# Reviewing a minibinder against 6-phosphogluconolactonase

Target, an Enterobacteriaceae 6-phosphogluconolactonase sequence, possibly one domain of it: MPGQVQPMVVSPDKRYLYVGVRPEFRVLAYRIAPDDGALTFATESALPGSPTHISTDHHGRFVFVGSYNAGNVSVTRLQDGLPVELVDVVEGLDGCHSANITPDNRTLWVPALKQDRIALFTLSDDGYLAAQEPAEVNTVEGGWSASYGVPPESTICVLRQ

Starting minibinder, 92 residues: MILALAKLTDGKIEFIIEKGDGSEPEIVPISEFGEYVKNLSPDERERLRDGLMEFAMALVRMQALIAESDAEFYELQEALNTVHFYLDVYFN

Predicted structure:
Amino acid sequence: MPGQVQPMVVSPDKRYLYVGVRPEFRVLAYRIAPDDGALTFATESALPGSPTHISTDHHGRFVFVGSYNAGNVSVTRLQDGLPVELVDVVEGLDGCHSANITPDNRTLWVPALKQDRIALFTLSDDGYLAAQEPAEVNTVEGGWSASYGVPPESTICVLRQ
Amino acid sequence: MILALAKLTDGKIEFIIEKGDGSEPEIVPISEFGEYVKNLSPDERERLRDGLMEFAMALVRMQALIAESDAEFYELQEALNTVHFYLDVYFN
Repeated sequence: MPGQVQPMVVSPDKRYLYVGVRPEFRVLAYRIAPDDGALTFATESALPGSPTHISTDHHGRFVFVGSYNAGNVSVTRLQDGLPVELVDVVEGLDGCHSANITPDNRTLWVPALKQDRIALFTLSDDGYLAAQEPAEVNTVEGGWSASYGVPPESTICVLRQ
Repeated sequence: MILALAKLTDGKIEFIIEKGDGSEPEIVPISEFGEYVKNLSPDERERLRDGLMEFAMALVRMQALIAESDAEFYELQEALNTVHFYLDVYFN
């Protein structure tokens, strides 16, 4: 993977590495060998924009990809850890910097830096994102500080950087 | 250039940059990283980029092979995200 810096995320069950690539925008899935970490290409799925950030839900059912340049976030379904289908794309998120799901696996936080806001979406069981009412998302304090996921400092840094 | 990303010290991330020429490693606080990169030659910049990419792959291996708890797993994910963020901002 020379030449281009690529966003990466390890699946919750540690079997796969997901990598966002360009110039043909795709998410690649690599199997991670459990004994030495060797990567073997498994499959790929098309993306609607240049990948800036990649994450999964906590149950390994979906991959979320934020595209800063395209101003969108996309949801790709995983089947047994493999990307199989682009399920949803939400446009109009100018400067979409990241996409991180909350610890309860229900709310996707999507900073749109060019819009000075964080868009919040309810994730359906089928992988669709339903916009929540516009709500001011202030600095994140508590809530999810003692668990895994998006740290409060990361949320603040995203709005400023 | 051969790199190792320093762990958090008192809540601060520092980059440790070893040039491979026998000189002492340089310790670069995260807040000074942008200015540090701006002062590198093109060759030094490419070597630093390659070193950080190798470090990112090491973090992937630690996350997949070494992490024993959810806390360790997500701490390594955050380190990987941070390394990627600085790679993306300063080298893409």

The site centers on the target's stretch from Gly3 to Lys14, with nonpolar side chains at Val5, Met8, Val9 and Val10. Leu17, Ile32 and the loop from Pro34 to Gly37 extend it. The starting binder meets this surface mainly with its second and third helices and its C-terminal residue.

Every structure and every effect on binding described here comes from computation, with no experiment behind it. Each mutant is compared with the current lead, initially the starting design.

## 1. Val60Ile

Val60Ile is predicted to leave binding about unchanged, so the starting design remains the lead. On the second helix, Val60 rests against the target's Leu17. The longer isoleucine also reaches target Met8 and Val10, but the pose shifts and the binder's Met57 loses Met8. One nonpolar contact seems to be traded for another.

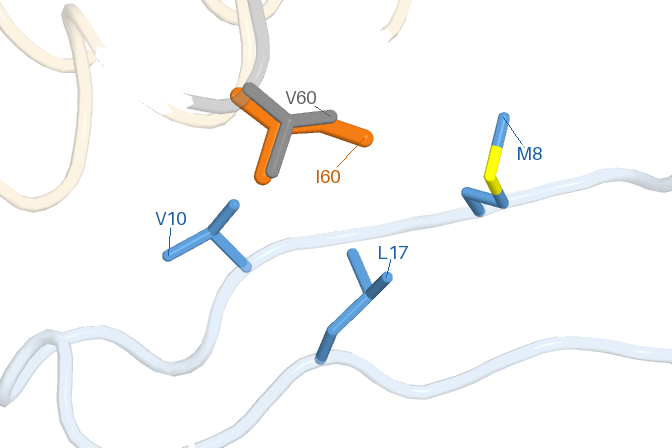
Val60Ile beside target Met8, Val10 and Leu17, with the old side chain gray, the new one orange and target residues blue. The close-ups each come from a single predicted structure, whose polar contacts are dashed; the text counts only contacts that most of the models share.

## 2. Leu65Tyr + Leu87Ile

Leu65Tyr + Leu87Ile comes out far behind in the prediction. In the lead, Leu65 on the second helix lies against the target's Pro34, Asp36 and Gly37, while Leu87 on the third covers target Val5. The mutant yields no reliable pose from which to read new contacts. Tyrosine may be too bulky for that loop, but this pair cannot separate the swaps.

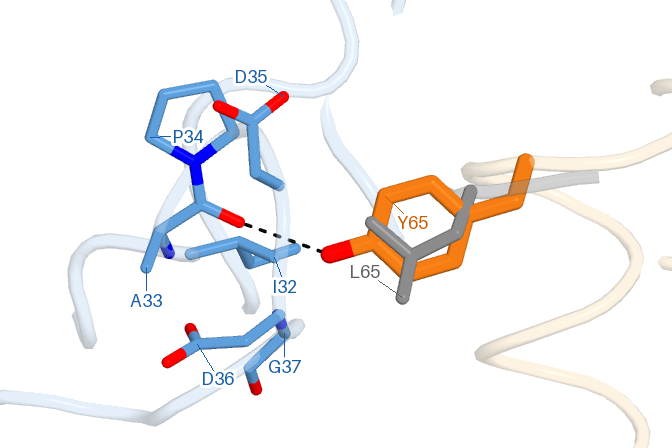
Leu65Tyr beside the target stretch from Ile32 to Gly37.

## 3. Arg49Thr + Asn92Ser

Arg49Thr + Asn92Ser is predicted to impair binding. Arg49 on the second helix hydrogen-bonds to the backbone of target Gly3, and the terminal Asn92 to that of Val5. Both bonds disappear with the shorter side chains: threonine holds no lasting contact, and serine only grazes target Arg22. The binder shifts and its Asp88 forms a salt bridge with Arg22, apparently too little compensation.

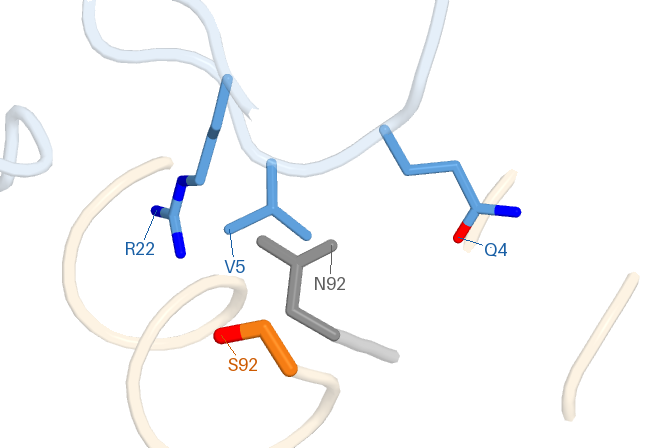
Asn92Ser near target Gln4, Val5 and Arg22.

## 4. Leu8Phe + Ile66Glu

Leu8Phe + Ile66Glu outperforms the starting design in silico and becomes the current lead. Neither binder position, 8 on the first strand or 66 on the second helix, keeps steady contact with the target before or after. The pose shifts, but the contacts do not explain the gain, and neither swap can be credited alone.

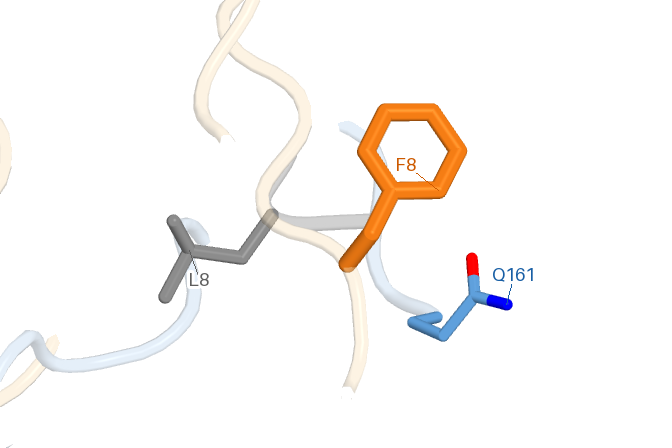
Leu8Phe near target Gln161, with the old binder superimposed on the new pose.

## 5. Ile2Glu

Ile2Glu is predicted to destabilize the complex. Ile2, on the first strand, has no regular target partner, whereas glutamate forms a salt bridge with the target's Arg160. However, the binder moves, its Phe73 loses target Pro12, and its Phe85 loses target His97. A charge pair at the edge may not repay the disturbance elsewhere.

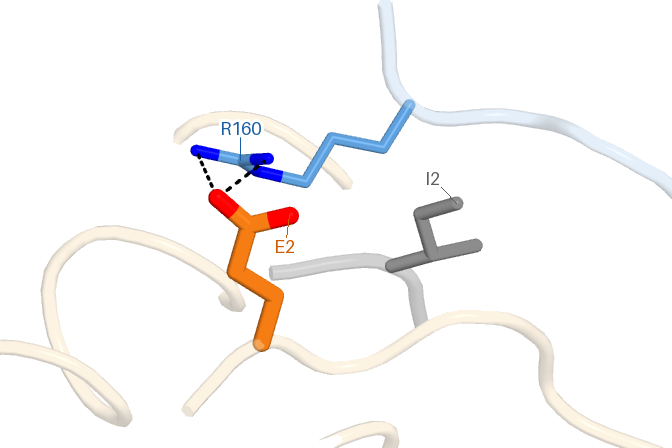
Ile2Glu beside target Arg160, with the old binder overlaid on the new pose.

## 6. Leu65Phe

Leu65Phe underperforms by a wide margin in silico. The ring keeps leucine's contacts with target Pro34 and Gly37 but exchanges Asp36 for Ile32. The pose shifts, and the binder's Asn92 regains its starting bond to the target's Val5 backbone. Together with the tyrosine in mutant 2, this suggests that the loop accommodates leucine better than a rigid aromatic ring.

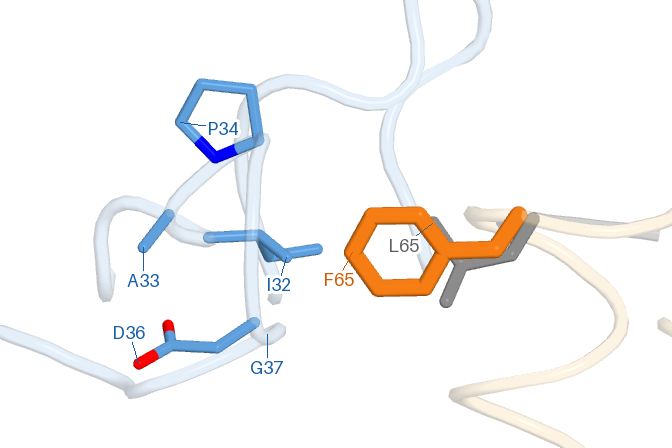
Leu65Phe against target Ile32, Pro34, Asp36 and Gly37.

## 7. Val60Asn

Val60Asn is predicted to impair binding severely. In the current lead, Val60 sits against the target's Met8 and Leu17; with asparagine, the binder cannot be placed with confidence. Those nonpolar side chains offer an amide little hydrogen bonding, so burying it is probably costly. Isoleucine's tolerance here also points to a need for hydrophobic character.

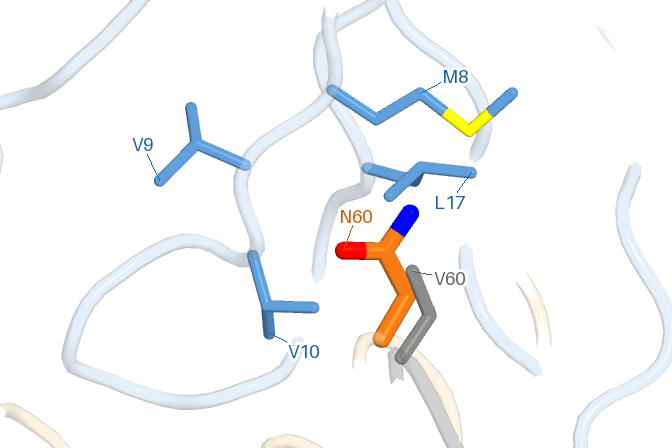
Val60Asn among target Met8, Val9, Val10 and Leu17.

## 8. Met1Leu + Leu87Lys

Met1Leu + Leu87Lys comes out behind in the prediction. The binder's first residue stays clear of the target in both forms, while lysine only brushes the target Val5 that Leu87 covered. In the shifted pose, binder Met53 reaches target Met8, Met57 reaches the target's own Met1, and His84 bonds to the target's Gln6 backbone, but Phe73 loses Pro12. Weaker nonpolar cover of Val5 is a plausible cause, though the swaps are not separated.

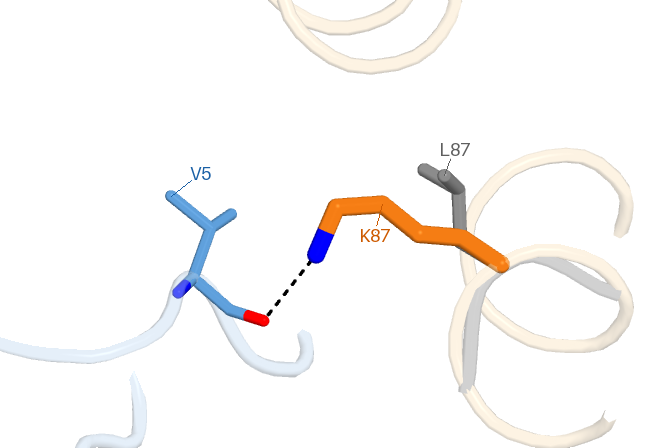
Leu87Lys next to target Val5.

## 9. Ala4Met + Gln77Trp

Ala4Met + Gln77Trp is predicted to destabilize the complex greatly. Ala4, on the first strand, skims target Val158 and Leu159, and methionine keeps neither contact. On the third helix, Gln77 touches target Val9 and hydrogen-bonds to the Met8 backbone. Tryptophan retains Val9 and reaches Ser55 and Thr56, but forfeits that bond.

The pose shifts: binder Leu80 loses target Met8, His84 trades Gln6 for Met8, Asn81 bonds to His53, and Arg49 settles against Gly3. The large ring may displace the helix, although Ala4Met could also contribute.

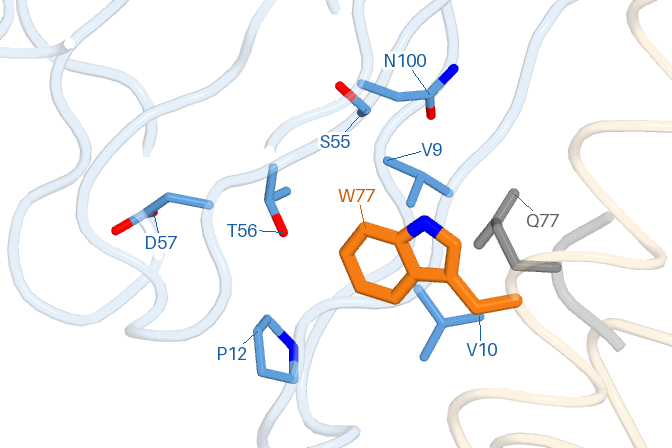
Gln77Trp near target Val9, Val10, Ser55 and Thr56.

## 10. Met57Val + Tyr74Ser

Met57Val + Tyr74Ser falls far behind the lead in the prediction. Met57 on the second helix contacts target Met8, and Tyr74 on the third both leans on and hydrogen-bonds to target His58. Neither replacement holds on to the target, presumably for lack of reach, and binder Phe73 also loses Pro12. How the cost divides between the swaps is unknown.

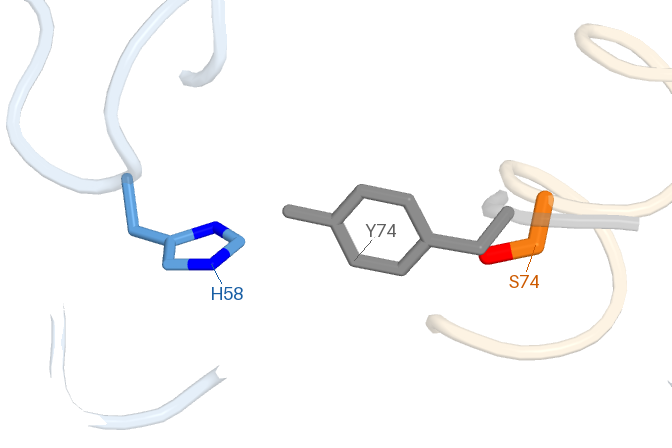
Tyr74Ser near target His58.

## 11. Glu46Trp + His84Gln

Glu46Trp + His84Gln underperforms in silico. Position 46, on the second helix, has no stable target contact as either residue. His84 on the third helix spans the target's Val5, Gln6 and Pro7, whereas glutamine meets Pro7 and Met8. As the pose shifts, binder Phe8 gains target Val158 and Gln77 slips off Val9. The flat histidine ring may fit this stretch better, but an indirect effect of the tryptophan remains possible.

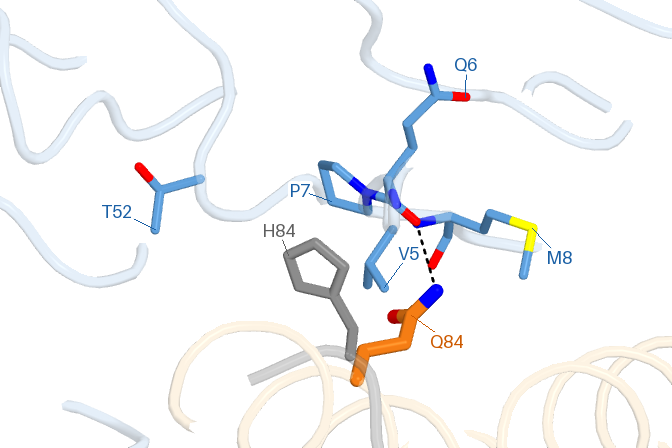
His84Gln along target Val5, Gln6, Pro7 and Met8.

## 12. Phe85Leu

Phe85Leu makes no clear difference to predicted binding and is not kept. Phe85, on the third helix, rests on the target's His97, which leucine scarcely reaches. Meanwhile, binder Arg61 gains a hydrogen bond to the backbone of target Asp36. Either the ring contact contributes little or the new bond offsets its loss.

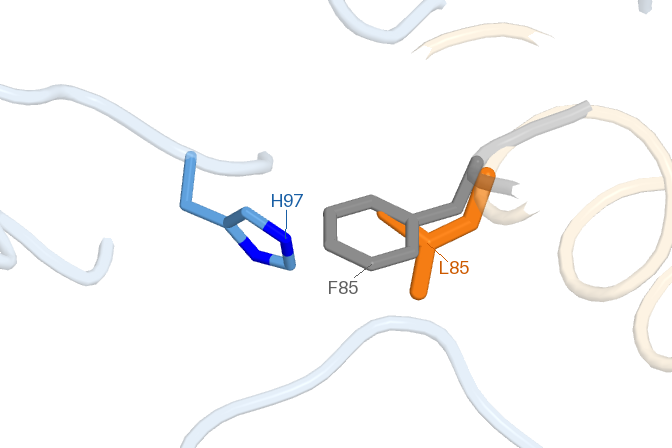
Phe85Leu beside target His97.

## 13. Ile13Met + Leu87Ile

Ile13Met + Leu87Ile is predicted to impair binding. Ile13 on the second strand contacts target Trp144, and methionine lets it go. Isoleucine at 87 still meets target Val5. The pose shifts, bringing binder Met53 to Val5 and taking Phe85 off His97. Either swap could be responsible, but Leu87Ile evidently allows a bound model, which makes Leu65Tyr the likelier cause of the collapse in mutant 2.

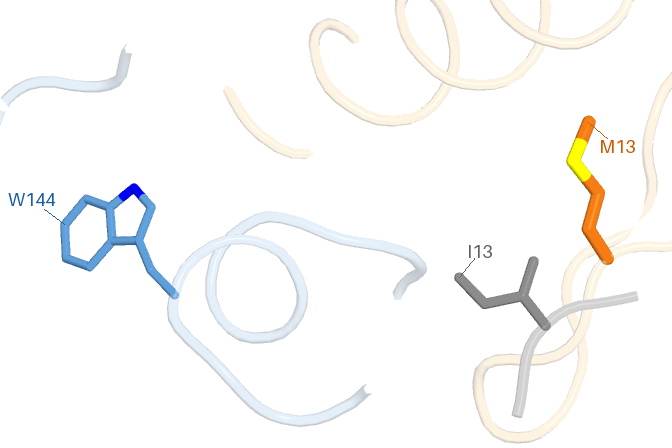
Ile13Met near target Trp144.

## 14. Asn81Gln

Asn81Gln is predicted to improve binding and becomes the current lead. Asn81, on the third helix, makes only glancing contact with the target's Met8 and His53. Glutamine lies against His53 and hydrogen-bonds to it. The extra methylene probably brings the same amide chemistry within reach of the imidazole without disturbing the rest of the interface.

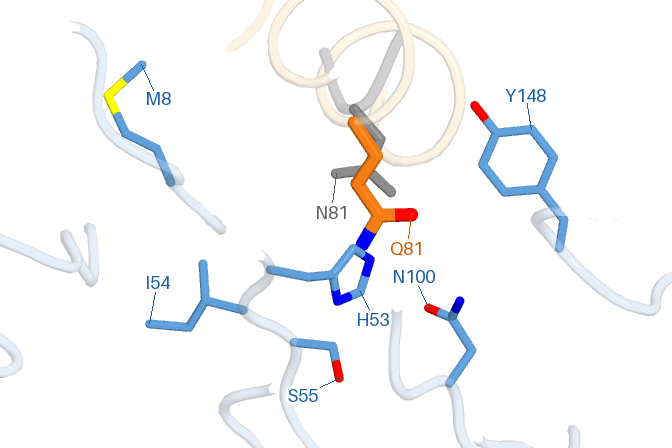
Asn81Gln near target Met8, His53, Ile54 and Ser55.

## 15. Phe85Tyr

Phe85Tyr finishes about level with the lead in the prediction and is not adopted. Tyrosine keeps the ring contact with target His97, its hydroxyl finds no hydrogen bond to the target, and binder Glu54 picks up target Gln161. With leucine also neutral, position 85 appears permissive.

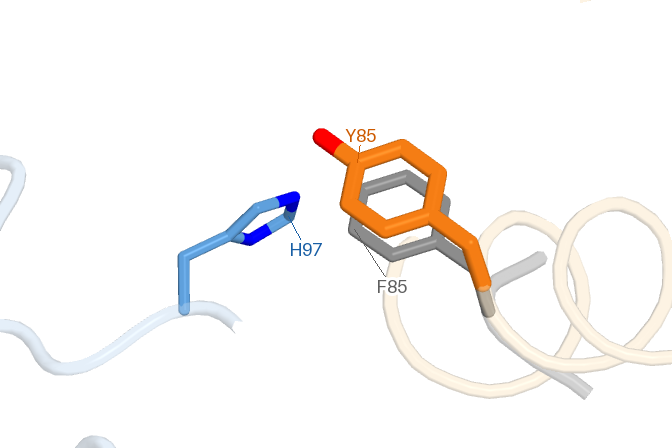
Phe85Tyr beside target His97.

## The resulting design

The best design overall is mutant 14, carrying Leu8Phe + Ile66Glu + Asn81Gln. It comes out far ahead of the start in the prediction, with a confidently modelled interface.

Its sequence: MILALAKFTDGKIEFIIEKGDGSEPEIVPISEFGEYVKNLSPDERERLRDGLMEFAMALVRMQALEAESDAEFYELQEALQTVHFYLDVYFN

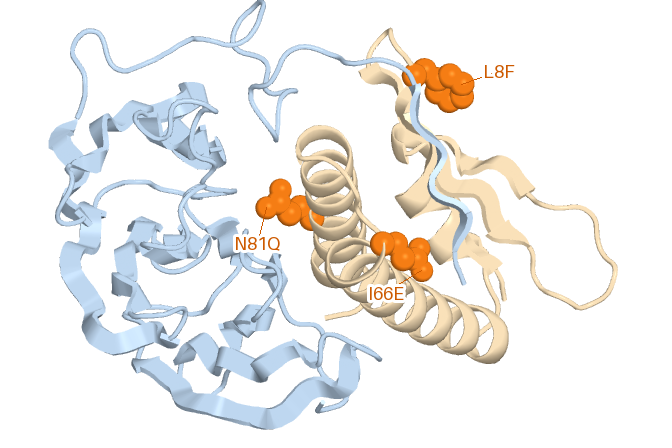
The final complex, with the target pale blue, the binder pale orange and side chains that differ from the start as orange spheres.

## What this target wants

The predictions favor a nonpolar face on the second helix: valine or isoleucine at binder position 60, toward target Met8, Val10 and Leu17, and leucine at 65, against Pro34 and Gly37. Met57 and Leu80 cover target Met8, Phe73 spans Val10, Pro12 and Lys14, and His84 and Leu87 cover Val5.

Around this core, they favor polar side chains long enough to reach their partners. The clearest case is binder Gln81 with target His53. Evidence from paired swaps also supports keeping Tyr74 at His58, Gln77 at Val9, and Arg49 and Asn92 at the backbone of Gly3 and Val5. Phe8 and Glu66 are favored as a pair for reasons that remain unclear, while position 85 accepts phenylalanine, leucine or tyrosine.

The predictions argue against a polar amide at 60 and aromatic rings at 65 and, less certainly, against tryptophan at 77, lysine at 87 and shorter side chains at 49, 57, 74 and 92. New peripheral contacts, even salt bridges, do not improve predicted binding in the mutants where established ones give way.